Student: The target is an HNH endonuclease, or possibly one domain of it: MTDALFEIPDSERVPAAPAEQLTRGQRRQRLVDARIAASTHPLGYLPLHPQAAHGRDGDGLRCGSCRWRVTIRHHDRTYPKCHYPDHLGRHPRDTACESSDVRAWWPACHDHEEDPT

The starting binder is a nanobody: EVQLVESGGGLVQPGGSLRLSCAASGFAFSYFAMSWVRQAPGKGLEWIGRIYIDGFTDYNPSLESLVTISRDNSKNTLYLQMNSLRAEDTATYYCARDLEGDYDGGQLEFDYWGQGTTVTVSS

Modelled complex:
């Protein structure tokens, strides 16, 4: 039996020549990092909370403690979305696309609220 | 600095069980999904499974009946329970900090790996 369904073939993961030939996932991680470095949320249009964690390490508020981050489970997949409402009660940050997924480790945006006790 | 240290590997007989541990430090462990990955001698990397921050698990379907991943956020520790071990389960086992990368292409994204712990299944 070959390796797992989710295994990355070595030949596709080892850069053969150009250092800039990035996979789709690598491009997304670069975009996330660039937005954080520019003091913006990885969704790309939100300011960070003043107490947000700075990047992957360190202390500070993160989306994983936000009351608005909801986890939708469908089949065997997890779809974590931000359901911060607009003035009509809609959830415009959840576009039903993977690009609107919100990782728990991401720095908190300016709308962060912890779950009520 | 981020550190991931696996332990619990060793020699085990076929049909045996083994529990591996991964001690994490230097980051907010409870906010990251974590994965186990293994590499048999002379083979490529094989993803075993992921555990999310709330304990939900996602497994490689070919291994799902043999493994259980758990975490204890109060101890910053990730676990892999393996049962009914076979010779083909001989490998170096790694824990990895999982960024939950874009999955639409089979891409898995891990930014830190442990040094690995070796499991040998032999009579």
């Amino acid at each position: 039996m070959t390796d797992a369904l989710f295994e990355i073939p070595d030949s596709e993961r080892v850069p053969a020549a150009p250092a800039e030939q990035l996979t789709r996932g690598q491009r997304r991680q670069r975009l996330v990092d660039a937005r954080i470095a520019a003091s913006t949320h990885p969704l790309g249009y939100l300011p960070l909370h003043p107490q947000a964690a700075h990047g992957r390490d360190g202390d500070g508020l993160r989306c994983g403690s936000c009351r608005w981050r909801v986890t939708i489970r469908h089949h065997d997949r997890t779809y974590p979305k931000c359901h911060y409402p607009d003035h009509l009660g809609r959830h415009p940050r959840d576009t039903a696309c993977e690009s609107s997924d919100v990782r728990a480790w991401w720095p908190a945006c300016h709308d962060h609220e912890e779950d009520p006790t | 600095e981020v550190q991931l240290v696996e332990s619990g590997g060793g020699l085990v007989q076929p049909g045996g069980s083994l529990r591996l541990s991964c001690a994490a430090s230097g980051f907010a462990f409870s906010y990251f999904a974590m994965s186990w990955v293994r590499q048999a001698p002379g083979k490529g990397l094989e993803w075993i499974g992921r555990i999310y921050i709330d304990g939900f698990t996602d497994y490689n379907p070919s291994l799902e009946s043999l493994v259980t991943i758990s975490r204890d956020n109060s101890k910053n520790t990730l676990y892999l329970q393996m049962n009914s071990l076979r010779a083909e389960d001989t490998a170096t086992y790694y824990c990895a900090r999982d960024l939950e990368g874009d999955y639409d292409g089979g891409q898995l994204e891990f930014d830190y790996w442990g040094q690995g712990t070796t499991v040998t299944v032999s009579s």

Where do they meet?

Tutor: The site is rich in arginine. Target Arg56, Arg73 and Arg103 pair with acidic binder residues, while target Ala104 and Trp105 offer nonpolar surface. All three of the nanobody's binding loops, the CDRs, take part. Numbering runs sequentially along each chain, without an antibody scheme. Every structure and outcome here is a computed prediction, and none is measured.

Student: Each candidate is compared with the parent, the best design so far. What does Phe32→Leu/Phe56→Asn/Gly106→Ala do to the starting binder?

Tutor: Phe32 in CDR1 rests against target Arg56 and Trp105, Phe56 in CDR2 against target Arg73, and Gly106 in CDR3 has no regular partner. The swaps are expected to hurt badly, leaving no reliable pose. Losing aromatic surface may matter, but the effects cannot be separated.

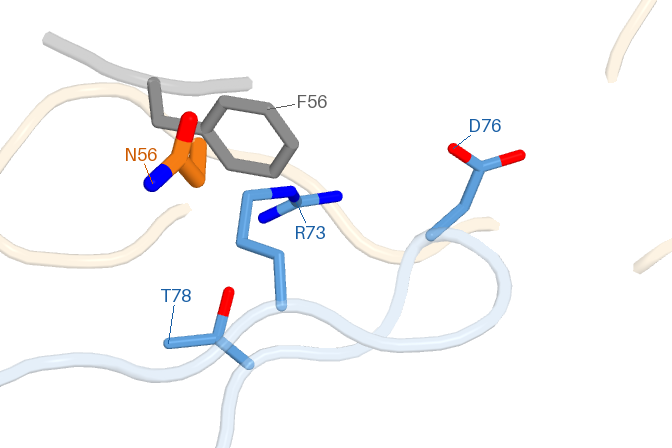
Phe56→Asn is shown near target Arg73, Asp76 and Thr78, with the old side chain gray, the new one orange and target residues blue. Throughout, dashed lines are the polar contacts of just the one model drawn; the text counts only contacts that most of the models share.

Student: What about Tyr52→His/Asp54→Ile/Asp111→Pro?

Tutor: In CDR2, Tyr52 touches target Thr78 and Asp54 forms a salt bridge with target Arg73. Asp111 in CDR3 bridges to target Arg56. This candidate comes out far behind in the prediction and cannot be placed with confidence, plausibly because those arginines lose their opposite charges.

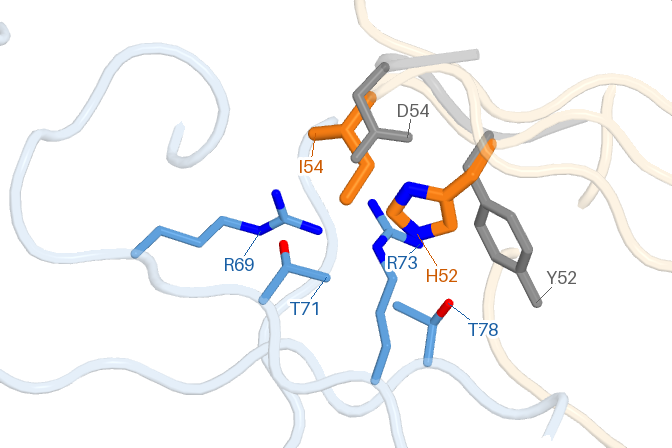
Asp54→Ile and Tyr52→His are overlaid on the parent's pose near target Arg73 and Thr78.

Student: And Tyr103→Trp alone?

Tutor: Tyr103 in CDR3 lies against target Arg77. The swap is expected to help, and this candidate becomes the parent. Yet Trp103 has no consistent target contact, so direct contacts do not explain the gain. The pose shifts, and binder Gln107 loses its hydrogen bond to target Thr23.

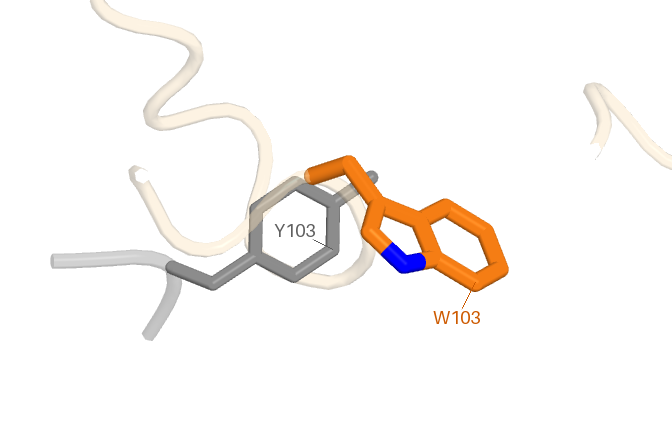
Tyr103→Trp is shown with the old binder laid onto the new pose and no target residue close enough to draw.

Student: With Trp103 carried forward, how does Ile53→Val/Glu100→Asp/Gln107→Glu fare?

Tutor: Ile53 in CDR2 touches target Gly64 and Ala104. In CDR3, Glu100 pairs with target Arg69 and hydrogen-bonds with target Arg103 and Ala104, while Gln107 meets target Arg24 and Gly25. The predicted effect is strongly negative, with no dependable pose. The swaps look conservative, but two shorten a side chain and one adds charge, and any could be responsible.

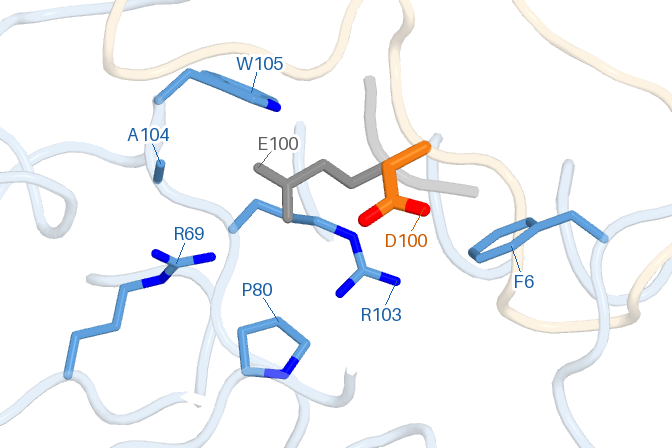
Glu100→Asp is shown with target Arg69, Arg103 and Ala104.

Student: What happens with Tyr31→His/Gly101→Lys/Asp111→Phe?

Tutor: Tyr31 in CDR1 covers target Arg62, Gly64 and Ser65, hydrogen-bonding to that serine and, backbone to backbone, to target Trp105. Gly101 in CDR3 grazes target Arg103, and Asp111 pairs with target Arg56. This is expected to be a much weaker binder. Its placement is uncertain, but adding a lysine and removing an acid probably suits an arginine-rich surface poorly.

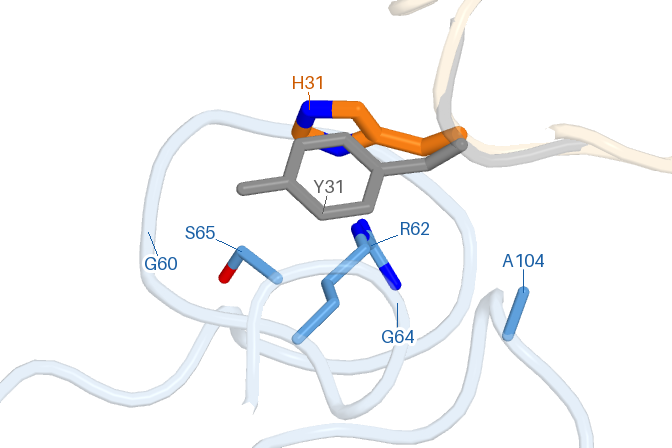
Tyr31→His is overlaid on the parent's pose beside target Arg62, Gly64 and Ser65.

Student: And Phe56→Gly by itself?

Tutor: In this parent, Phe56 leans on target Arg73 and Thr78. The prediction is about level, so the parent stays. Gly56 makes no lasting contact, while binder Val37 and Phe110 now touch target Ile8. The ring seems dispensable, although those new contacts may offset its loss.

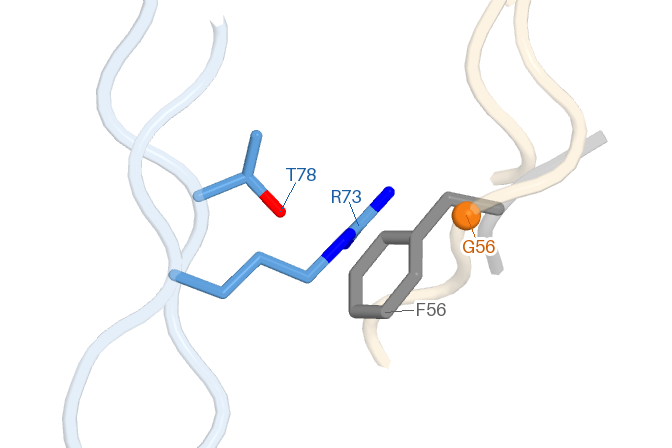
Phe56→Gly is shown beside target Arg73 and Thr78.

Student: What about Phe56→Gly/Leu99→Glu/Trp103→Glu?

Tutor: Phe56 has those same contacts, and Trp103 has no regular one. Leu99 in CDR3 nestles against target Arg56 and Trp105, its backbone hydrogen-bonding to target Arg103 and Trp105. The candidate falls far behind in the prediction, without a trustworthy pose. Since Phe56→Gly alone is neutral, suspicion falls on the glutamates, perhaps on putting a charge where leucine packs.

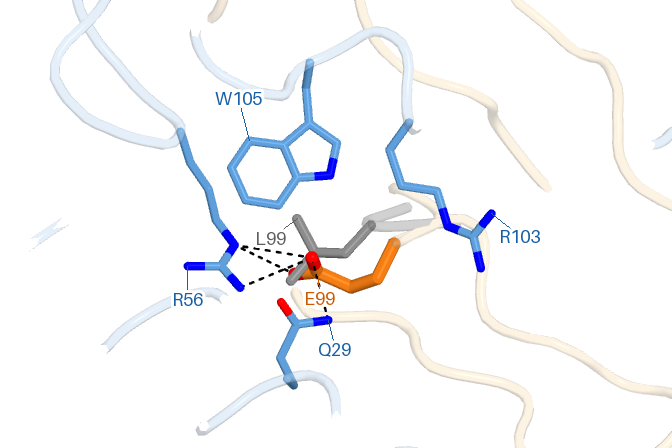
Leu99→Glu is shown with target Arg56, Arg103 and Trp105.

Student: What does Gln107→Glu do on its own?

Tutor: Gln107 sits against target Arg24 and Gly25 in a helix and hydrogen-bonds to that glycine's backbone. The swap is expected to hurt greatly, and no clear pose emerges. Glutamate has a similar shape but lacks the amide's hydrogen-bond donor, which may be needed here. Its charge could also be unwelcome near target Glu98.

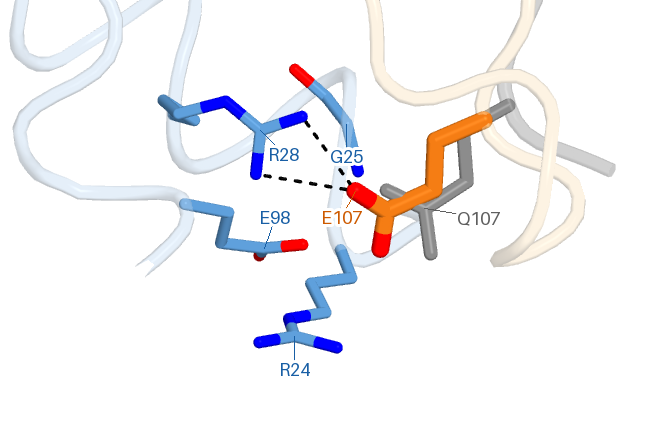
Gln107→Glu is shown with target Arg24, Gly25, Arg28 and Glu98.

Student: How about Tyr31→Asn/Asp58→Ser/Asp102→Tyr?

Tutor: Tyr31 lies on the target loop around Gly64, Asp58 in CDR2 brushes target Asp76 and Thr78, and Asp102 in CDR3 sits near the like-charged target Glu98. The predicted effect is large and negative, and the binder's position is unresolved. Any relief of repulsion seems outweighed, possibly by losing the Tyr31 ring.

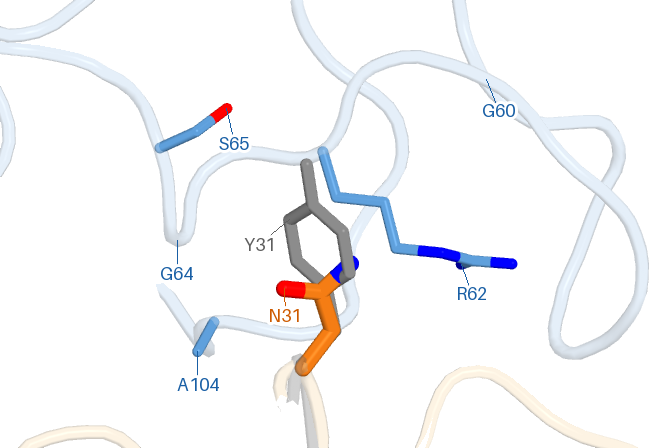
Tyr31→Asn is overlaid on the parent's pose near target Arg62, Gly64 and Ser65.

Student: And Tyr31→Val/Glu100→Gln/Gln107→His?

Tutor: Tyr31 hydrogen-bonds to target Ser65, Glu100 bridges to target Arg69, and Gln107 bonds to the backbone of target Gly25. A much weaker binder is expected, with no credible pose. Valine lacks the hydroxyl and glutamine the charge, so several losses may add up.

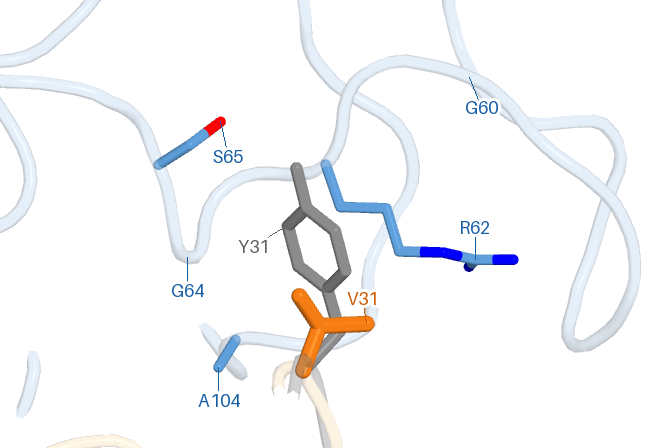
Tyr31→Val is overlaid on the parent's pose near target Arg62, Gly64 and Ser65.

Student: What comes of Phe56→Gly/Leu99→Glu/Glu100→Gly?

Tutor: Phe56 touches target Arg73 and Thr78, Leu99 target Arg56 and Trp105, and Glu100 target Arg69, Arg103 and Ala104. Together the swaps are expected to hurt severely. The pose is unreliable, but CDR3 plausibly loses both nonpolar packing and a salt bridge, and glycine may loosen the loop.

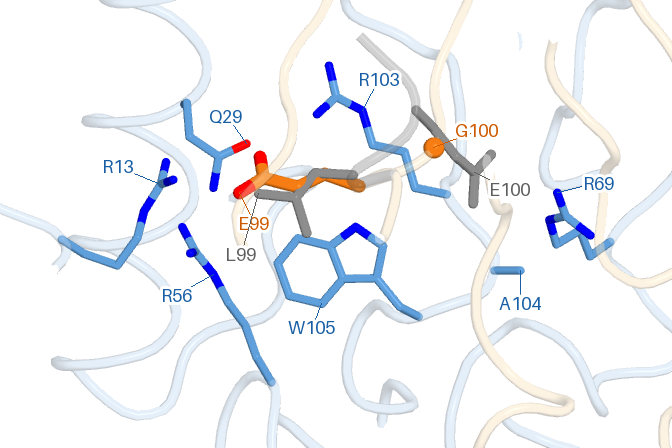
Leu99→Glu and Glu100→Gly are overlaid on the parent's pose with target Arg56, Arg69, Arg103 and Trp105.

Student: And Leu99→Lys/Glu100→Asp/Gln107→Glu?

Tutor: These CDR3 residues reach target Trp105, Arg69 and Gly25 respectively. The prediction puts this candidate far behind and settles on no pose. Lysine may be repelled by target Arg56, but Gln107→Glu is so costly alone that little can be learned about the other swaps.

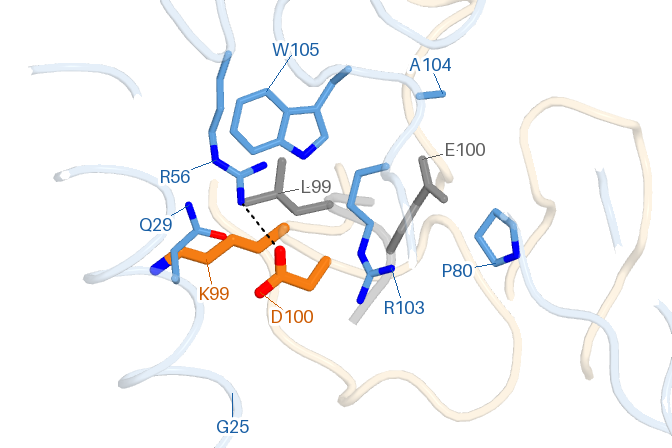
Glu100→Asp and Leu99→Lys are shown with target Arg56, Arg103 and Trp105.

Student: What about just Leu99→Ala?

Tutor: The leucine side chain fits against target Arg56 and Trp105. The predicted effect is strongly negative, and no convincing complex forms. Alanine can still offer backbone hydrogen bonds, so the missing nonpolar bulk is the likely cause.

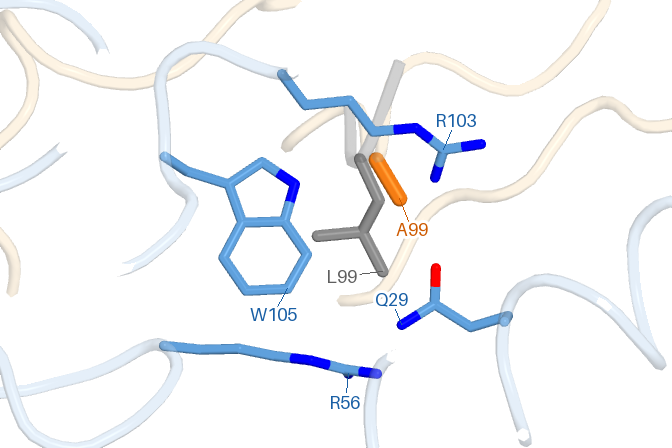
Leu99→Ala is overlaid on the parent's pose beside target Arg56 and Trp105.

Student: And Leu99→Phe?

Tutor: This replaces the same contact with target Arg56 and Trp105. The candidate is expected to be a far weaker binder, again without a reliable placement. Being nonpolar is apparently not enough: a flat, larger ring may not fit where branched leucine does.

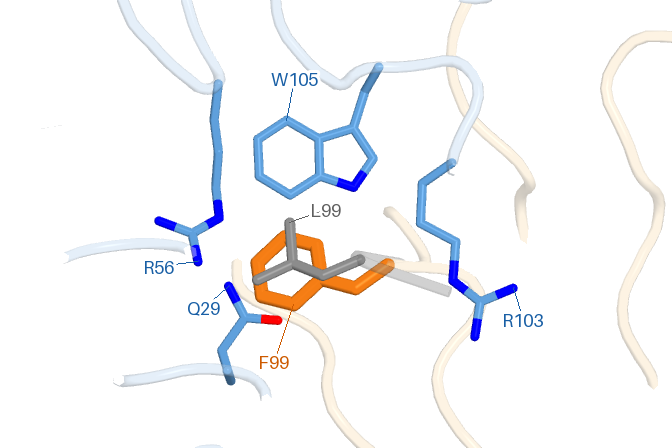
Leu99→Phe is shown with target Gln29, Arg56, Arg103 and Trp105.

Student: How does Ser30→Arg/Tyr52→Trp/Asp104→Tyr fare?

Tutor: Neither Ser30 in CDR1 nor Tyr52 holds a target contact in this parent, while Asp104 in CDR3 rests on target Arg77 and forms a salt bridge with it. The candidate comes out far ahead in the prediction and becomes the parent. Trp52 reaches target Thr78, Tyr104 lies against target Arg77, and Arg30 has no regular partner. Binder Phe56 lets go of target Thr78, and binder Glu100 loses its backbone hydrogen bond to target Arg103. Broader aromatic packing may explain the gain, but no single swap can be credited.

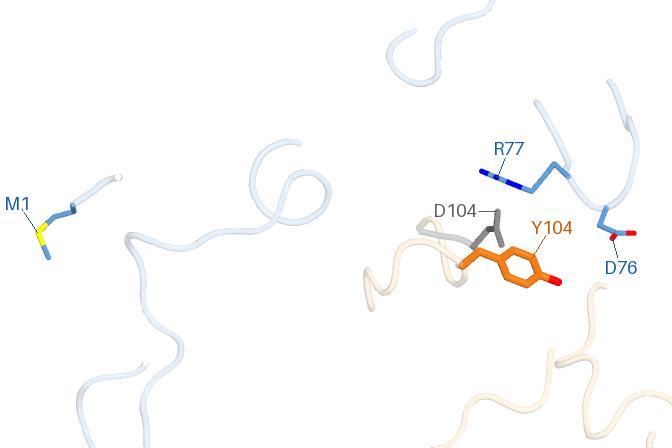
Asp104→Tyr is shown with target Met1, Asp76 and Arg77.

Student: With those swaps carried forward too, what does Leu99→Trp do?

Tutor: Leu99 still sits against target Arg56 and Trp105, with backbone hydrogen bonds to target Arg103 and Trp105. The swap is expected to hurt considerably. Trp99 keeps the packing partners and adds target Gln29, but its backbone bond to target Trp105 disappears. The pose shifts, and binder Tyr31 loses its hydrogen bond to target Ser65. The bulky ring probably pushes the interface out of alignment.

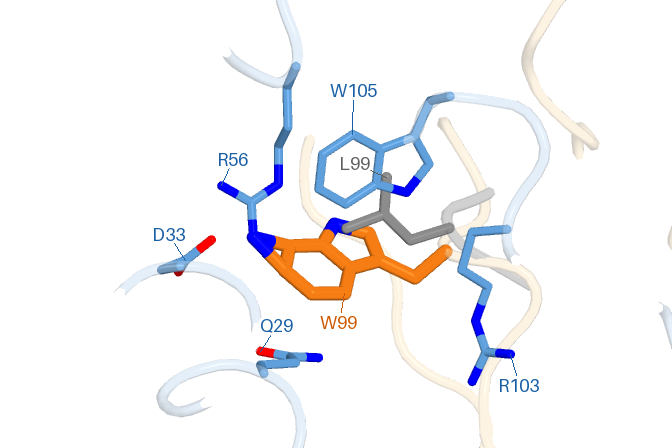
Leu99→Trp is shown with target Gln29, Arg56, Arg103 and Trp105.

Student: What about Ile53→Val/Leu99→Thr/Leu108→Phe?

Tutor: Ile53 meets target Gly64 and Ala104, Leu99 meets target Arg56 and Trp105, and Leu108 in CDR3 has no stable target contact. The predicted effect is heavily negative, leaving the pose undetermined. The smaller, polar Thr99 is a reasonable suspect, given the single swaps at that position.

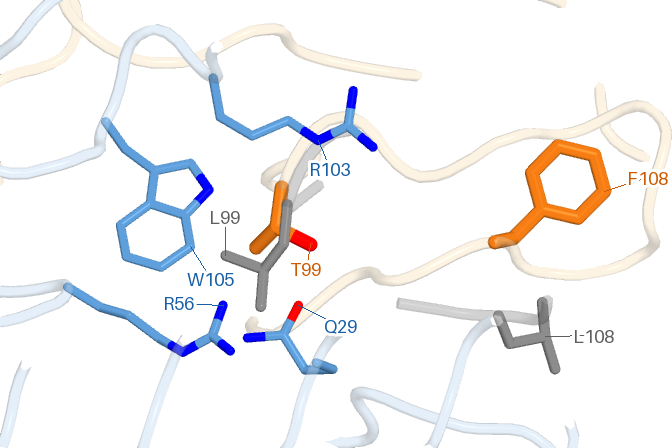
Leu99→Thr and Leu108→Phe are shown with target Arg56, Arg103 and Trp105.

Student: And Phe32→Leu/Leu108→Phe/Asp111→Ser?

Tutor: Phe32 presses on target Arg56 and Trp105, Asp111 pairs with that same arginine, and Leu108 has no regular partner. This is expected to be a much weaker binder. No pose is dependable, but disturbing both packing and charge pairing around target Arg56 could account for it.

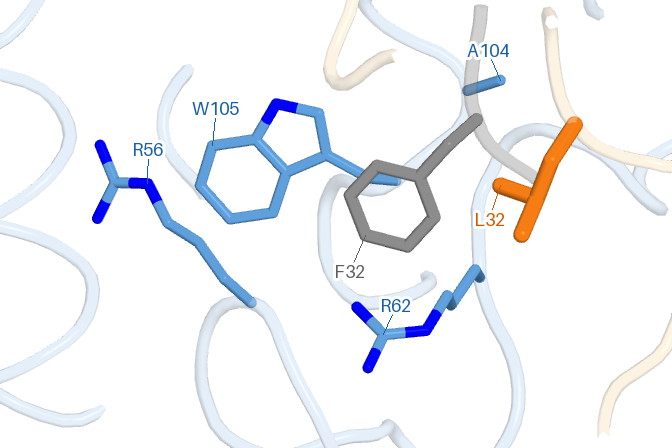
Phe32→Leu is shown with target Arg56, Arg62, Ala104 and Trp105.

Student: What happens with Phe32→Tyr/Glu100→Arg/Tyr104→Asp?

Tutor: Phe32 contacts target Arg56 and Trp105, Glu100 bridges to target Arg69 and lies against target Arg103, and Tyr104 rests on target Arg77. The candidate lands far behind in the prediction and cannot be reliably positioned. Reversing a charge beside arginines probably causes repulsion, though the added hydroxyl and the lost Tyr104 ring may contribute.

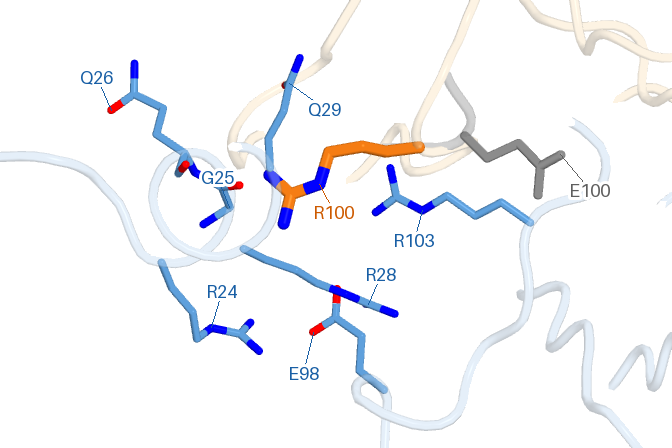
Glu100→Arg is overlaid on the parent's pose with target Arg24, Arg28, Glu98 and Arg103.

Student: Which design is best overall?

Tutor: It carries Ser30→Arg/Tyr52→Trp/Tyr103→Trp/Asp104→Tyr and is expected to be a much stronger binder than the start, with moderate confidence in its predicted interface.

Its sequence is: EVQLVESGGGLVQPGGSLRLSCAASGFAFRYFAMSWVRQAPGKGLEWIGRIWIDGFTDYNPSLESLVTISRDNSKNTLYLQMNSLRAEDTATYYCARDLEGDWYGGQLEFDYWGQGTTVTVSS

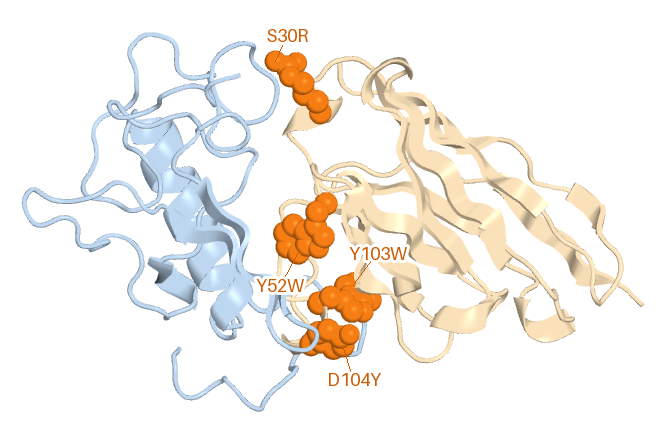
The whole final complex is shown with the target pale blue, the binder pale orange and the side chains that differ from the start as orange spheres.

Student: So what does this target want from a binder?

Tutor: The predictions favor a closely fitted nonpolar center against target Arg56 and Trp105. Binder Leu99 is the clearest case, since alanine, phenylalanine and tryptophan each fall far behind. Binder Tyr31, Phe32 and Ile53 extend the packing, though they change only alongside other swaps.

Around that center, the predictions favor acids facing arginines: binder Asp54, Glu100 and Asp111 pair with target Arg73, Arg69 and Arg56 respectively, again with evidence only from combined swaps. In the best design, binder Asp102, Glu109 and Arg97 also bridge to target Arg77, Arg103 and Asp57. Binder Trp103 is favored for unclear reasons, and Arg30, Trp52 and Tyr104 as a group, while the ring of binder Phe56 appears optional.

The predictions argue against resizing binder Leu99, stripping the CDR1 rings or removing the paired acids. They also warn against adding negative charge simply because the site is rich in arginine: at binder position 107, neutral glutamine is strongly favored over glutamate.